# Mutations in a nanobody designed against a bacterial DUF488 family protein

Target, a bacterial DUF488 family protein: MMGRMVALARVYDEVTDAGALRVLVDRLWPRGVRRDDPRVGQWLPEVAPSNELRRWYGHRAEEYDEFARRYAQELADGDARIAFHRLAALAHAEPVTLVTATREVDLSHLTVLAGLLDARDDA

Starting nanobody: QVQLQESGGGLVQPGGSLRLSCAASGFTFSNHFDYWVRQAPEKGLEWVSTIFRRSGNTYYKDSVKGRFTVSRDNAKNTLYLQMNSLKPEDAAQYYCARLAFDISSPIIEPYRGQGTQVTVSS

Predicted complex (target, then binder):
């Protein structure tokens, strides 16, 4: 049994993951991207960090650990929980690429999501 | 009791190589993902690389792609960072870090080691 493939991508980068289901996981729609742009795939804004958490974090490396903690708590409740379970079901069924407009993918919520999805595939 | 312990730092000339190790012990959480960060004097923390426990997927800061390789030895519960073609800008205190959790709980616990120094000079 292969582990599920979860890739990370910026929406503005060249698509190199043909065959993967792309899911935009930002709360805000990317600037300059049309609604039918194939680079986006599905849009699942409810799984994104709250606006309050996003503004507080500011993508500062010093705050990444606390950001991850608070974000995981958001994903355990409400609409974010439902959206995360939907995302997990998609990733269980087929290869998924998480997509963001953020320049710093490494400091984004994508790495937290990928880690959480990686853990669930063991069930 | 929970510990991440880095080793393998040292002094190297530009273009040289080092292999950092991070031994993990005492963890009771069933899941985690691991990453390397670094801090140069008078600078903030900078993310370097991440590896996921089960998939083995790896991610790198653009400035180290092709030069650094992160890996794991699950039998030894040890994380590695192979650093090739080192540059003066890579000189920093390097820390391994872990976000540990159980999938049945919203709790994520961050851990960071004490660090190991990498110095690049002629």
């Amino acid at each position: 049994m292969m582990g599920r493939m979860v890739a990370l991508a910026r929406v503005y980068d060249e698509v190199t993951d043909a065959g993967a289901l792309r899911v935009l996981v930002d709360r805000l729609w990317p600037r300059g991207v049309r609604r039918d742009d194939p680079r986006v795939g599905q849009w699942l804004p409810e799984v994104a960090p709250s606006n309050e958490l996003r503004r507080w974090y500011g993508h500062r490396a010093e705050e990444y650990d606390e950001f991850a903690r608070r974000y995981a708590q958001e994903l355990a409740d409400g609409d974010a929980r439902i959206a995360f379970h939907r995302l997990a079901a998609l990733a269980h069924a087929e290869p998924v690429t998480l997509v963001t407009a953020t320049r710093e993918v490494d400091l984004s919520h994508l790495t937290v999501l990928a880690g959480l999805l990686d853990a669930r595939d063991d069930a | 009791q929970v510990q991440l312990q880095e080793s393998g730092g040292g002094l190297v000339q530009p273009g040289g190589s080092l292999r950092l190790s991070c031994a993990a012990s005492g963890f009771t959480f069933s899941n985690h993902f691991d990453y390397w960060v670094r801090q140069a004097p008078e600078k903030g923390l900078e993310w370097v690389s991440t590896i996921f426990r089960r998939s083995g997927n790896t991610y790198y800061k653009d400035s180290v792609k092709g030069r650094f390789t992160v890996s794991r030895d699950n039998a030894k519960n040890t994380l590695y960072l192979q650093m090739n073609s080192l540059k003066p800008e890579d000189a920093a205190q390097y820390y391994c870090a872990r976000l540990a959790f159980d999938i049945s709980s919203p709790i994520i616990e961050p851990y960071r080691g004490q660090g190991t120094q990498v110095t690049v000079s002629s």

The site was largely helical, including target residues Ala61 to Ala76 and Thr111 to Ala119, with a strand at Val6 to Leu8 alongside. It mixed small residues such as Gly115 with acidic ones such as Asp65 and Asp118. Numbering is sequential along each chain and follows no antibody scheme. All structures and outcomes here were computed, and none was confirmed by experiment. Each step was compared with the parent, the best design up to that point.

Step 1. L99M and I103F, both in CDR3, together reduced predicted binding. Leu99 had lightly touched target Tyr64, Asp65 and Ala68, while Ile103 had rested on target Ala119. The variant could not be placed reliably, so its contacts offered no explanation.

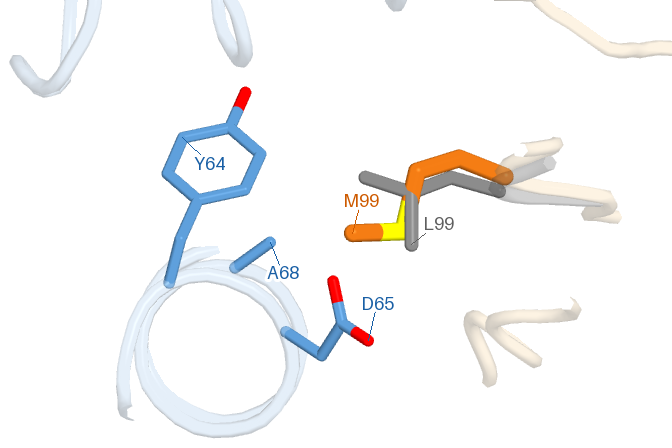
L99M near target Tyr64, Asp65 and Ala68, with the old side chain gray, the new one orange and target residues blue. Here and below, any dashes link polar atoms that lie close in one sampled model; only those that persist from model to model count as bonds in the text.

Step 2. Y35D in CDR1 sent computed binding down. Tyr35 had lain against target Tyr64 and hydrogen-bonded to target Asp65. The new pose was uncertain, but aspartate would remove the ring and bring a negative charge toward Asp65, both plausible costs.

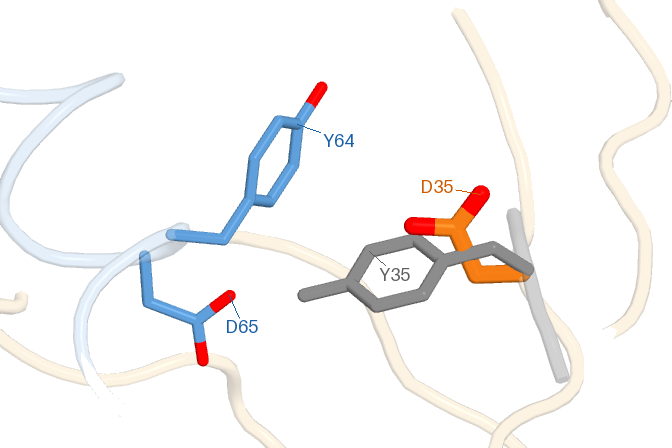
Y35D laid onto the parent's pose, beside target Tyr64 and Asp65.

Step 3. With R53G in CDR2 and I108F in CDR3, the nanobody was predicted to bind more weakly. Arg53 had only grazed target Asp118, whereas Ile108 had packed against target Ala72. A ring may have crowded that spot, or glycine loosened CDR2, but no dependable pose emerged to support either idea.

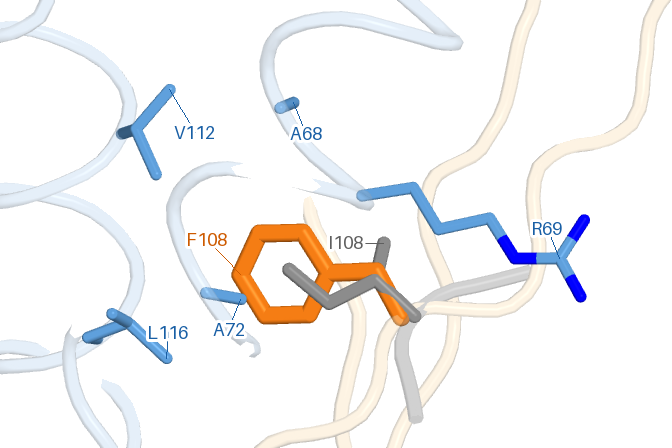
I108F among target Ala68, Arg69, Ala72, Val112 and Leu116.

Step 4. N31G in CDR1 and P106F in CDR3 greatly improved predicted binding, and this variant became the parent. Pro106 had touched target Gln73, while Phe106 reached a nonpolar patch of target Ala72, Leu75, Ala76, Phe84 and Leu116. Gly31 gave up asparagine's contact with target Ala119, and binder Asn57 lost its hydrogen bond to target Val6. Burial of the patch seemed the likelier cause of the gain, although the mutations were not tested separately.

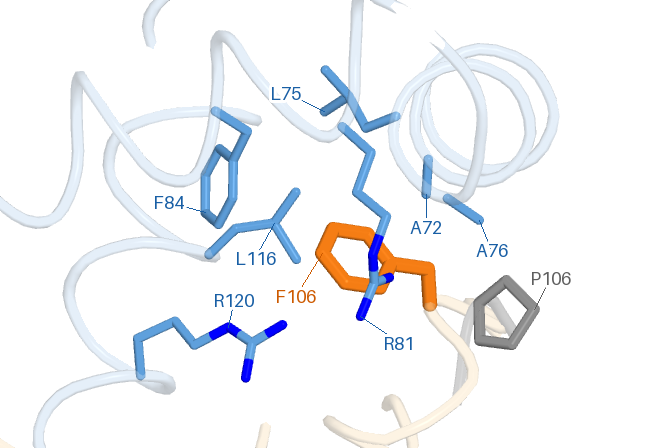
P106F with target Ala72, Leu75, Ala76, Phe84 and Leu116.

Step 5. L99G and P110D in CDR3 were predicted to diminish binding sharply. Both original residues had packed against target Asp65, and Pro110 also against target Arg69. No trustworthy pose was found, though removing leucine's bulk and adding an acid near Asp65 could each have hurt.

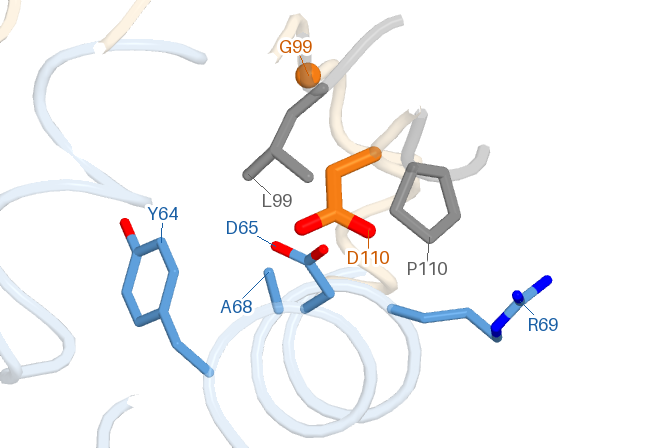
P110D and L99G laid onto the parent's pose, near target Tyr64, Asp65, Ala68 and Arg69.

Step 6. S55T in CDR2 left predicted binding essentially unchanged and was not kept. Threonine preserved the backbone hydrogen bond to target Asp118 but lost serine's side-chain bond. Binder Arg54 gained salt bridges to target Asp118 and Asp121, perhaps compensating.

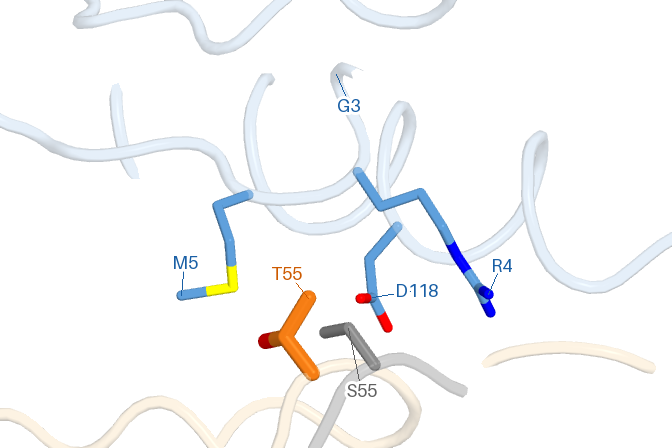
S55T beside target Arg4, Met5 and Asp118.

Step 7. P110D alone made computed binding fall steeply. Proline's packing against target Asp65 and Arg69 gave way to a carboxylate close to Asp65, suggesting charge repulsion. Binder Leu45 also lost its hold on target Glu62, as did binder Leu99 on Asp65. This mutation was therefore enough for a large loss without the L99G of step 5.

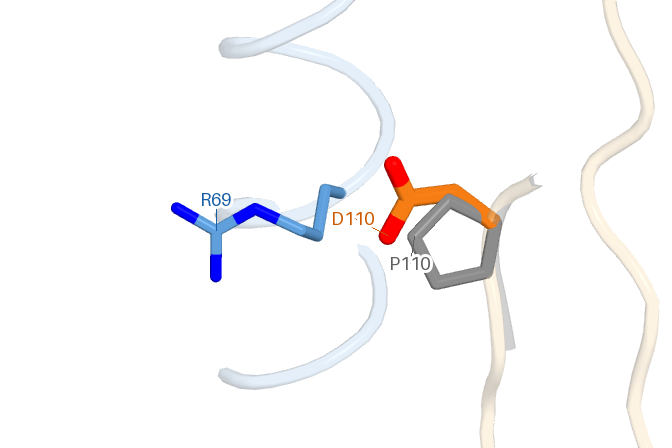
P110D near target Arg69, with the parent laid onto the new pose.

Step 8. L99H with I103Q made the nanobody far less likely to bind, by the model. His99 traded packing against target Asp65 for a hydrogen bond to it and touched target Tyr64. Gln103 kept isoleucine's contact with target Arg120, bonded to its backbone and reached target Ala119. Polar groups must shed water to enter an interface, and the new bonds may not have repaid that cost.

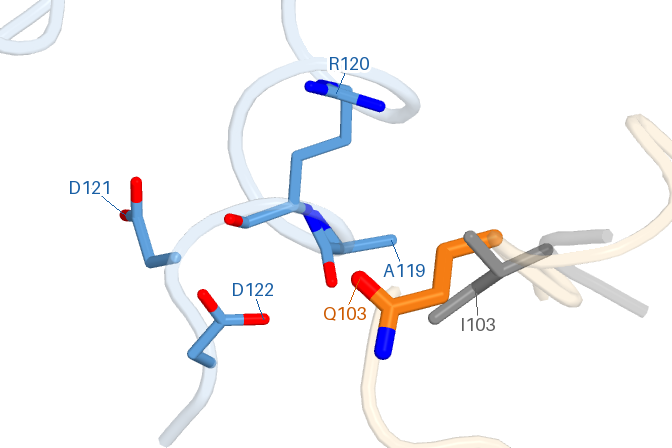
I103Q alongside target Ala119, Arg120, Asp121 and Asp122.

Step 9. F33H in CDR1 reduced predicted binding. Phe33 had covered target Gly115, whereas His33 hydrogen-bonded to target Tyr64 instead. Glycine leaves a helix surface open to a flat nonpolar ring, and that fit was probably worth more than the polar contact.

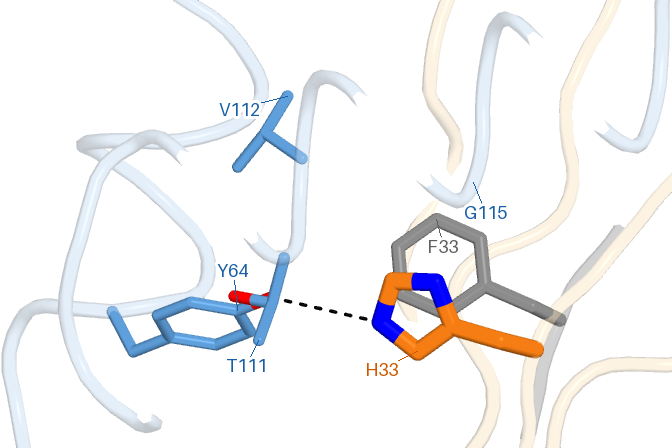
F33H with target Tyr64, Thr111, Val112 and Gly115.

Step 10. After E109Y in CDR3, computed binding stayed about level, and the parent was retained. Glu109 had only brushed target Arg69, and tyrosine found no lasting partner. Hydrogen bonds from binder Ser55 and Tyr59 also disappeared, with little net effect.

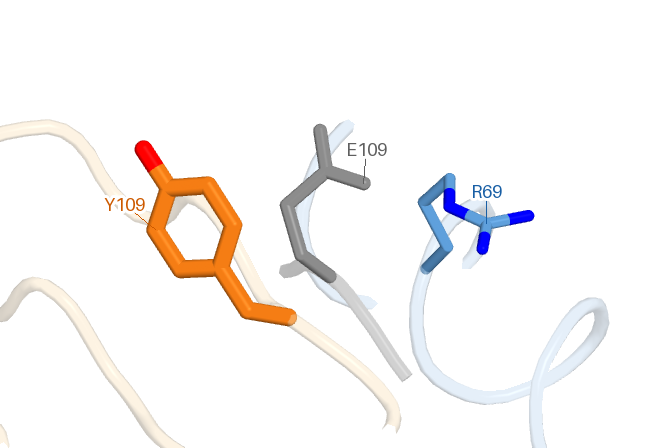
E109Y near target Arg69.

Step 11. R53H in CDR2 made little difference to predicted binding and was set aside. Arginine and histidine alike only skimmed target Asp118, consistent with a peripheral position.

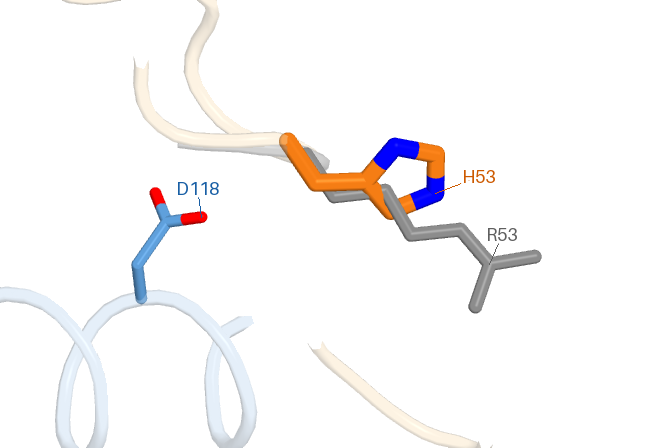
R53H near target Asp118.

Step 12. G31N and the CDR2 mutation N57R were together predicted to boost binding, and both were carried forward. The restored Asn31 again met target Ala119, where glycine had made no steady contact. Asn57 had lain loosely by target Arg4, Met5 and Val6, while the longer Arg57 hydrogen-bonded to the Val6 backbone. Either contact, or both, could have supplied the gain.

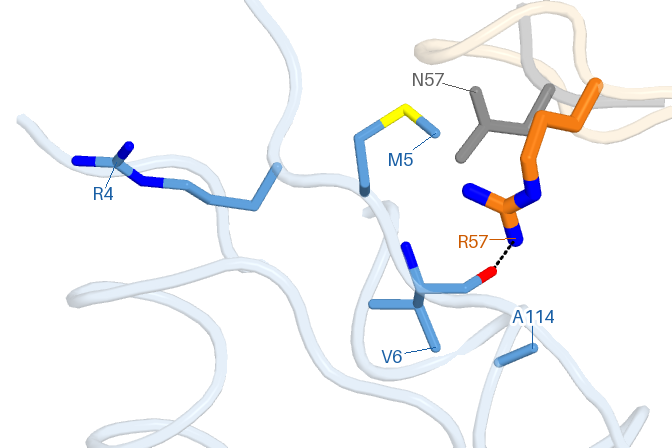
N57R with target Arg4, Met5, Val6 and Ala114.

Step 13. With R54Y in CDR2 and S105V in CDR3, computed binding went down. Arg54 had made a backbone hydrogen bond to target Asp118 and a salt bridge to target Asp121. Tyr54 instead leaned on target Ala114, and the pose shifted. Ser105 had scarcely reached target Ala76 and valine held no stable contact, so losing arginine seemed the likelier cause.

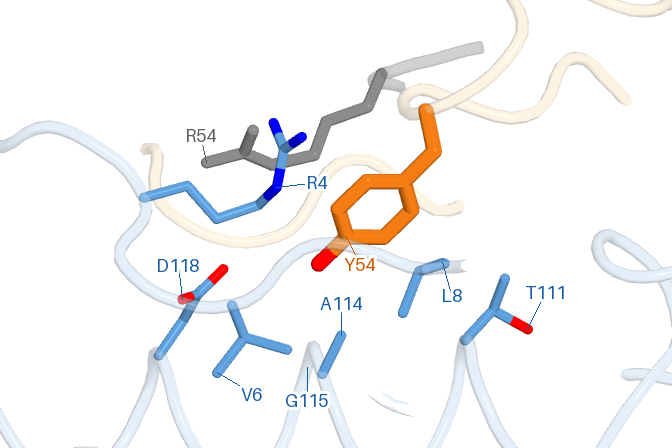
R54Y near target Val6, Ala114 and Asp118, with the parent laid onto the new pose.

Step 14. F101I in CDR3 gave a nanobody predicted to bind more tightly, which became the parent. Isoleucine kept the contacts with target Gly115 and Ala119 but released target Leu116. Binder Ile108 now met Leu116 in place of binder Phe106, and binder Ile103 gained Ala119. The smaller side chain may have let the loop settle better against the helix.

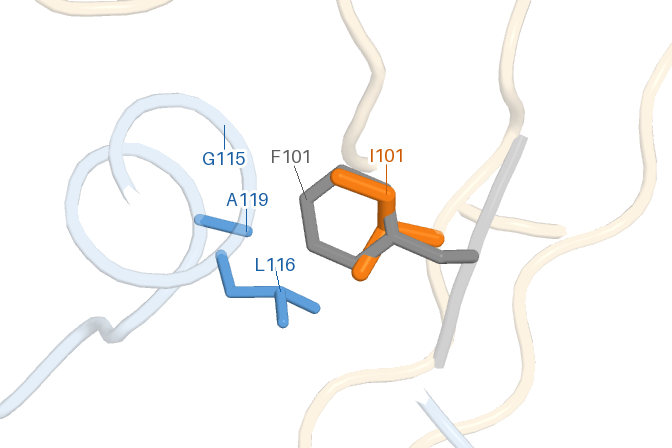
F101I beside target Gly115, Leu116 and Ala119.

Step 15. F106M left predicted binding about the same, so phenylalanine stayed. Methionine covered the same target Leu75, Ala76 and Phe84 and added Leu116. The patch apparently suited nonpolar bulk, with or without a ring.

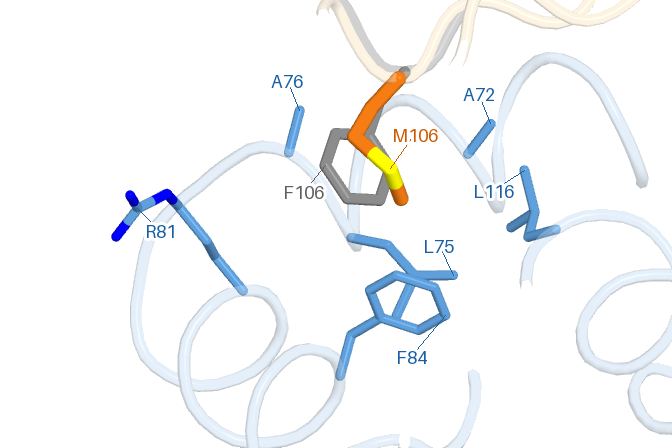
F106M among target Leu75, Ala76, Phe84 and Leu116.

Step 16. R54E with P110K greatly reduced predicted binding. Glu54 lost arginine's links to target Asp118 and Asp121, plausibly through repulsion. Lys110 touched target Asp65, as proline had, and formed salt bridges with it and target Glu66, but the pose moved. Those new charge pairs did not rescue the variant, and lysine's own effect remained unknown.

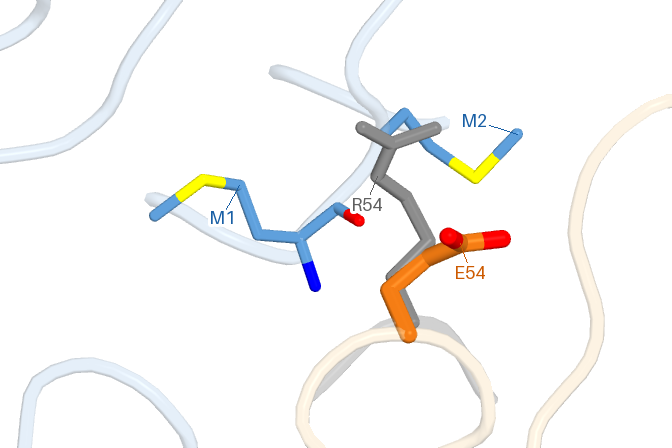
R54E with target Met1 and Met2, with the parent laid onto the new pose.

Step 17. With I101V, computed binding held roughly steady, and the mutation was not adopted. Valine kept target Ala119 but lost target Gly115, while binder Ile103 picked up target Phe84, possibly offsetting the loss.

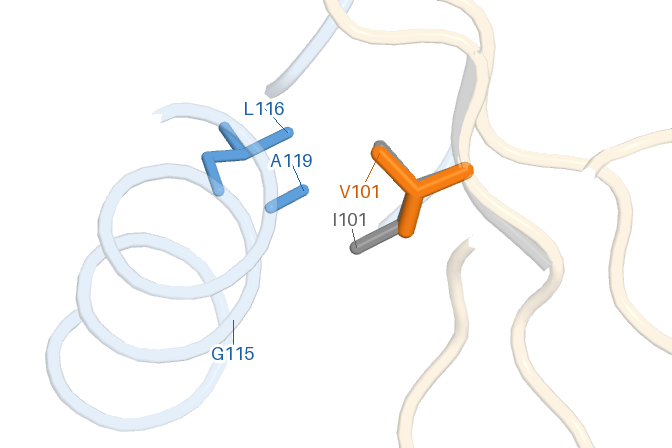
I101V beside target Gly115, Leu116 and Ala119.

Step 18. N31S had no appreciable effect on predicted binding, and the parent stood. Serine rested on target Ala119 as asparagine had, suggesting that either small polar residue served.

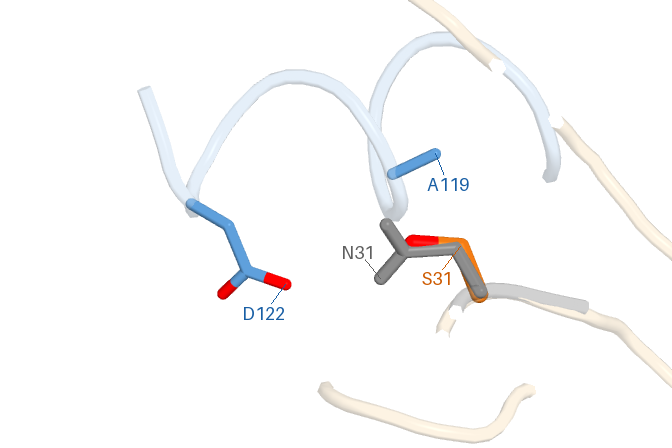
N31S near target Ala119 and Asp122.

The best design overall came from step 14. It differed from the start by N57R, F101I and P106F, had a confidently modelled interface, and was predicted to bind far more tightly.

Final nanobody: QVQLQESGGGLVQPGGSLRLSCAASGFTFSNHFDYWVRQAPEKGLEWVSTIFRRSGRTYYKDSVKGRFTVSRDNAKNTLYLQMNSLKPEDAAQYYCARLAIDISSFIIEPYRGQGTQVTVSS

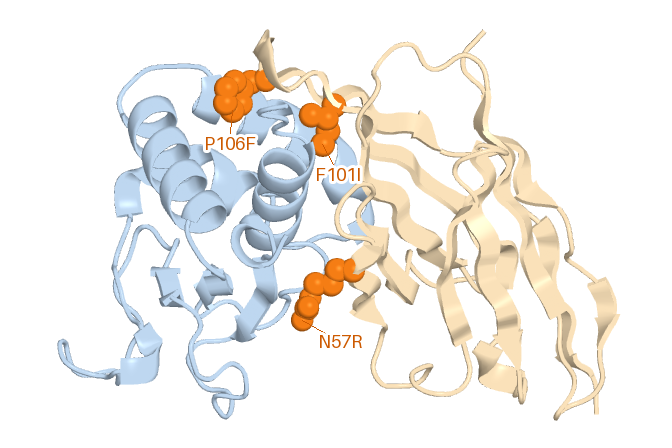
The final complex, with the target pale blue, the nanobody pale orange and side chains that differ from the start as orange spheres.

Against this target, the predictions favored a nonpolar CDR3 face laid across the helices. That meant phenylalanine or methionine at binder position 106 for target Leu75, Ala76 and Phe84, and isoleucine or valine at 101 near target Ala119. Binder Leu99, Ile103 and Ile108 completed this face, though they were changed only in paired mutations. In CDR1, the predictions preferred Phe33 over target Gly115 and Tyr35 beside target Tyr64 and Asp65. Near the target's acidic patches they favored keeping binder Pro110 and, less certainly, Arg54. Binder Arg57 was supported only together with Asn31, and positions 53, 55 and 109 tolerated the single mutations tried. The modelled results argued against placing acids near target Asp65 or Asp118, and against trading nonpolar packing for hydrogen bonds.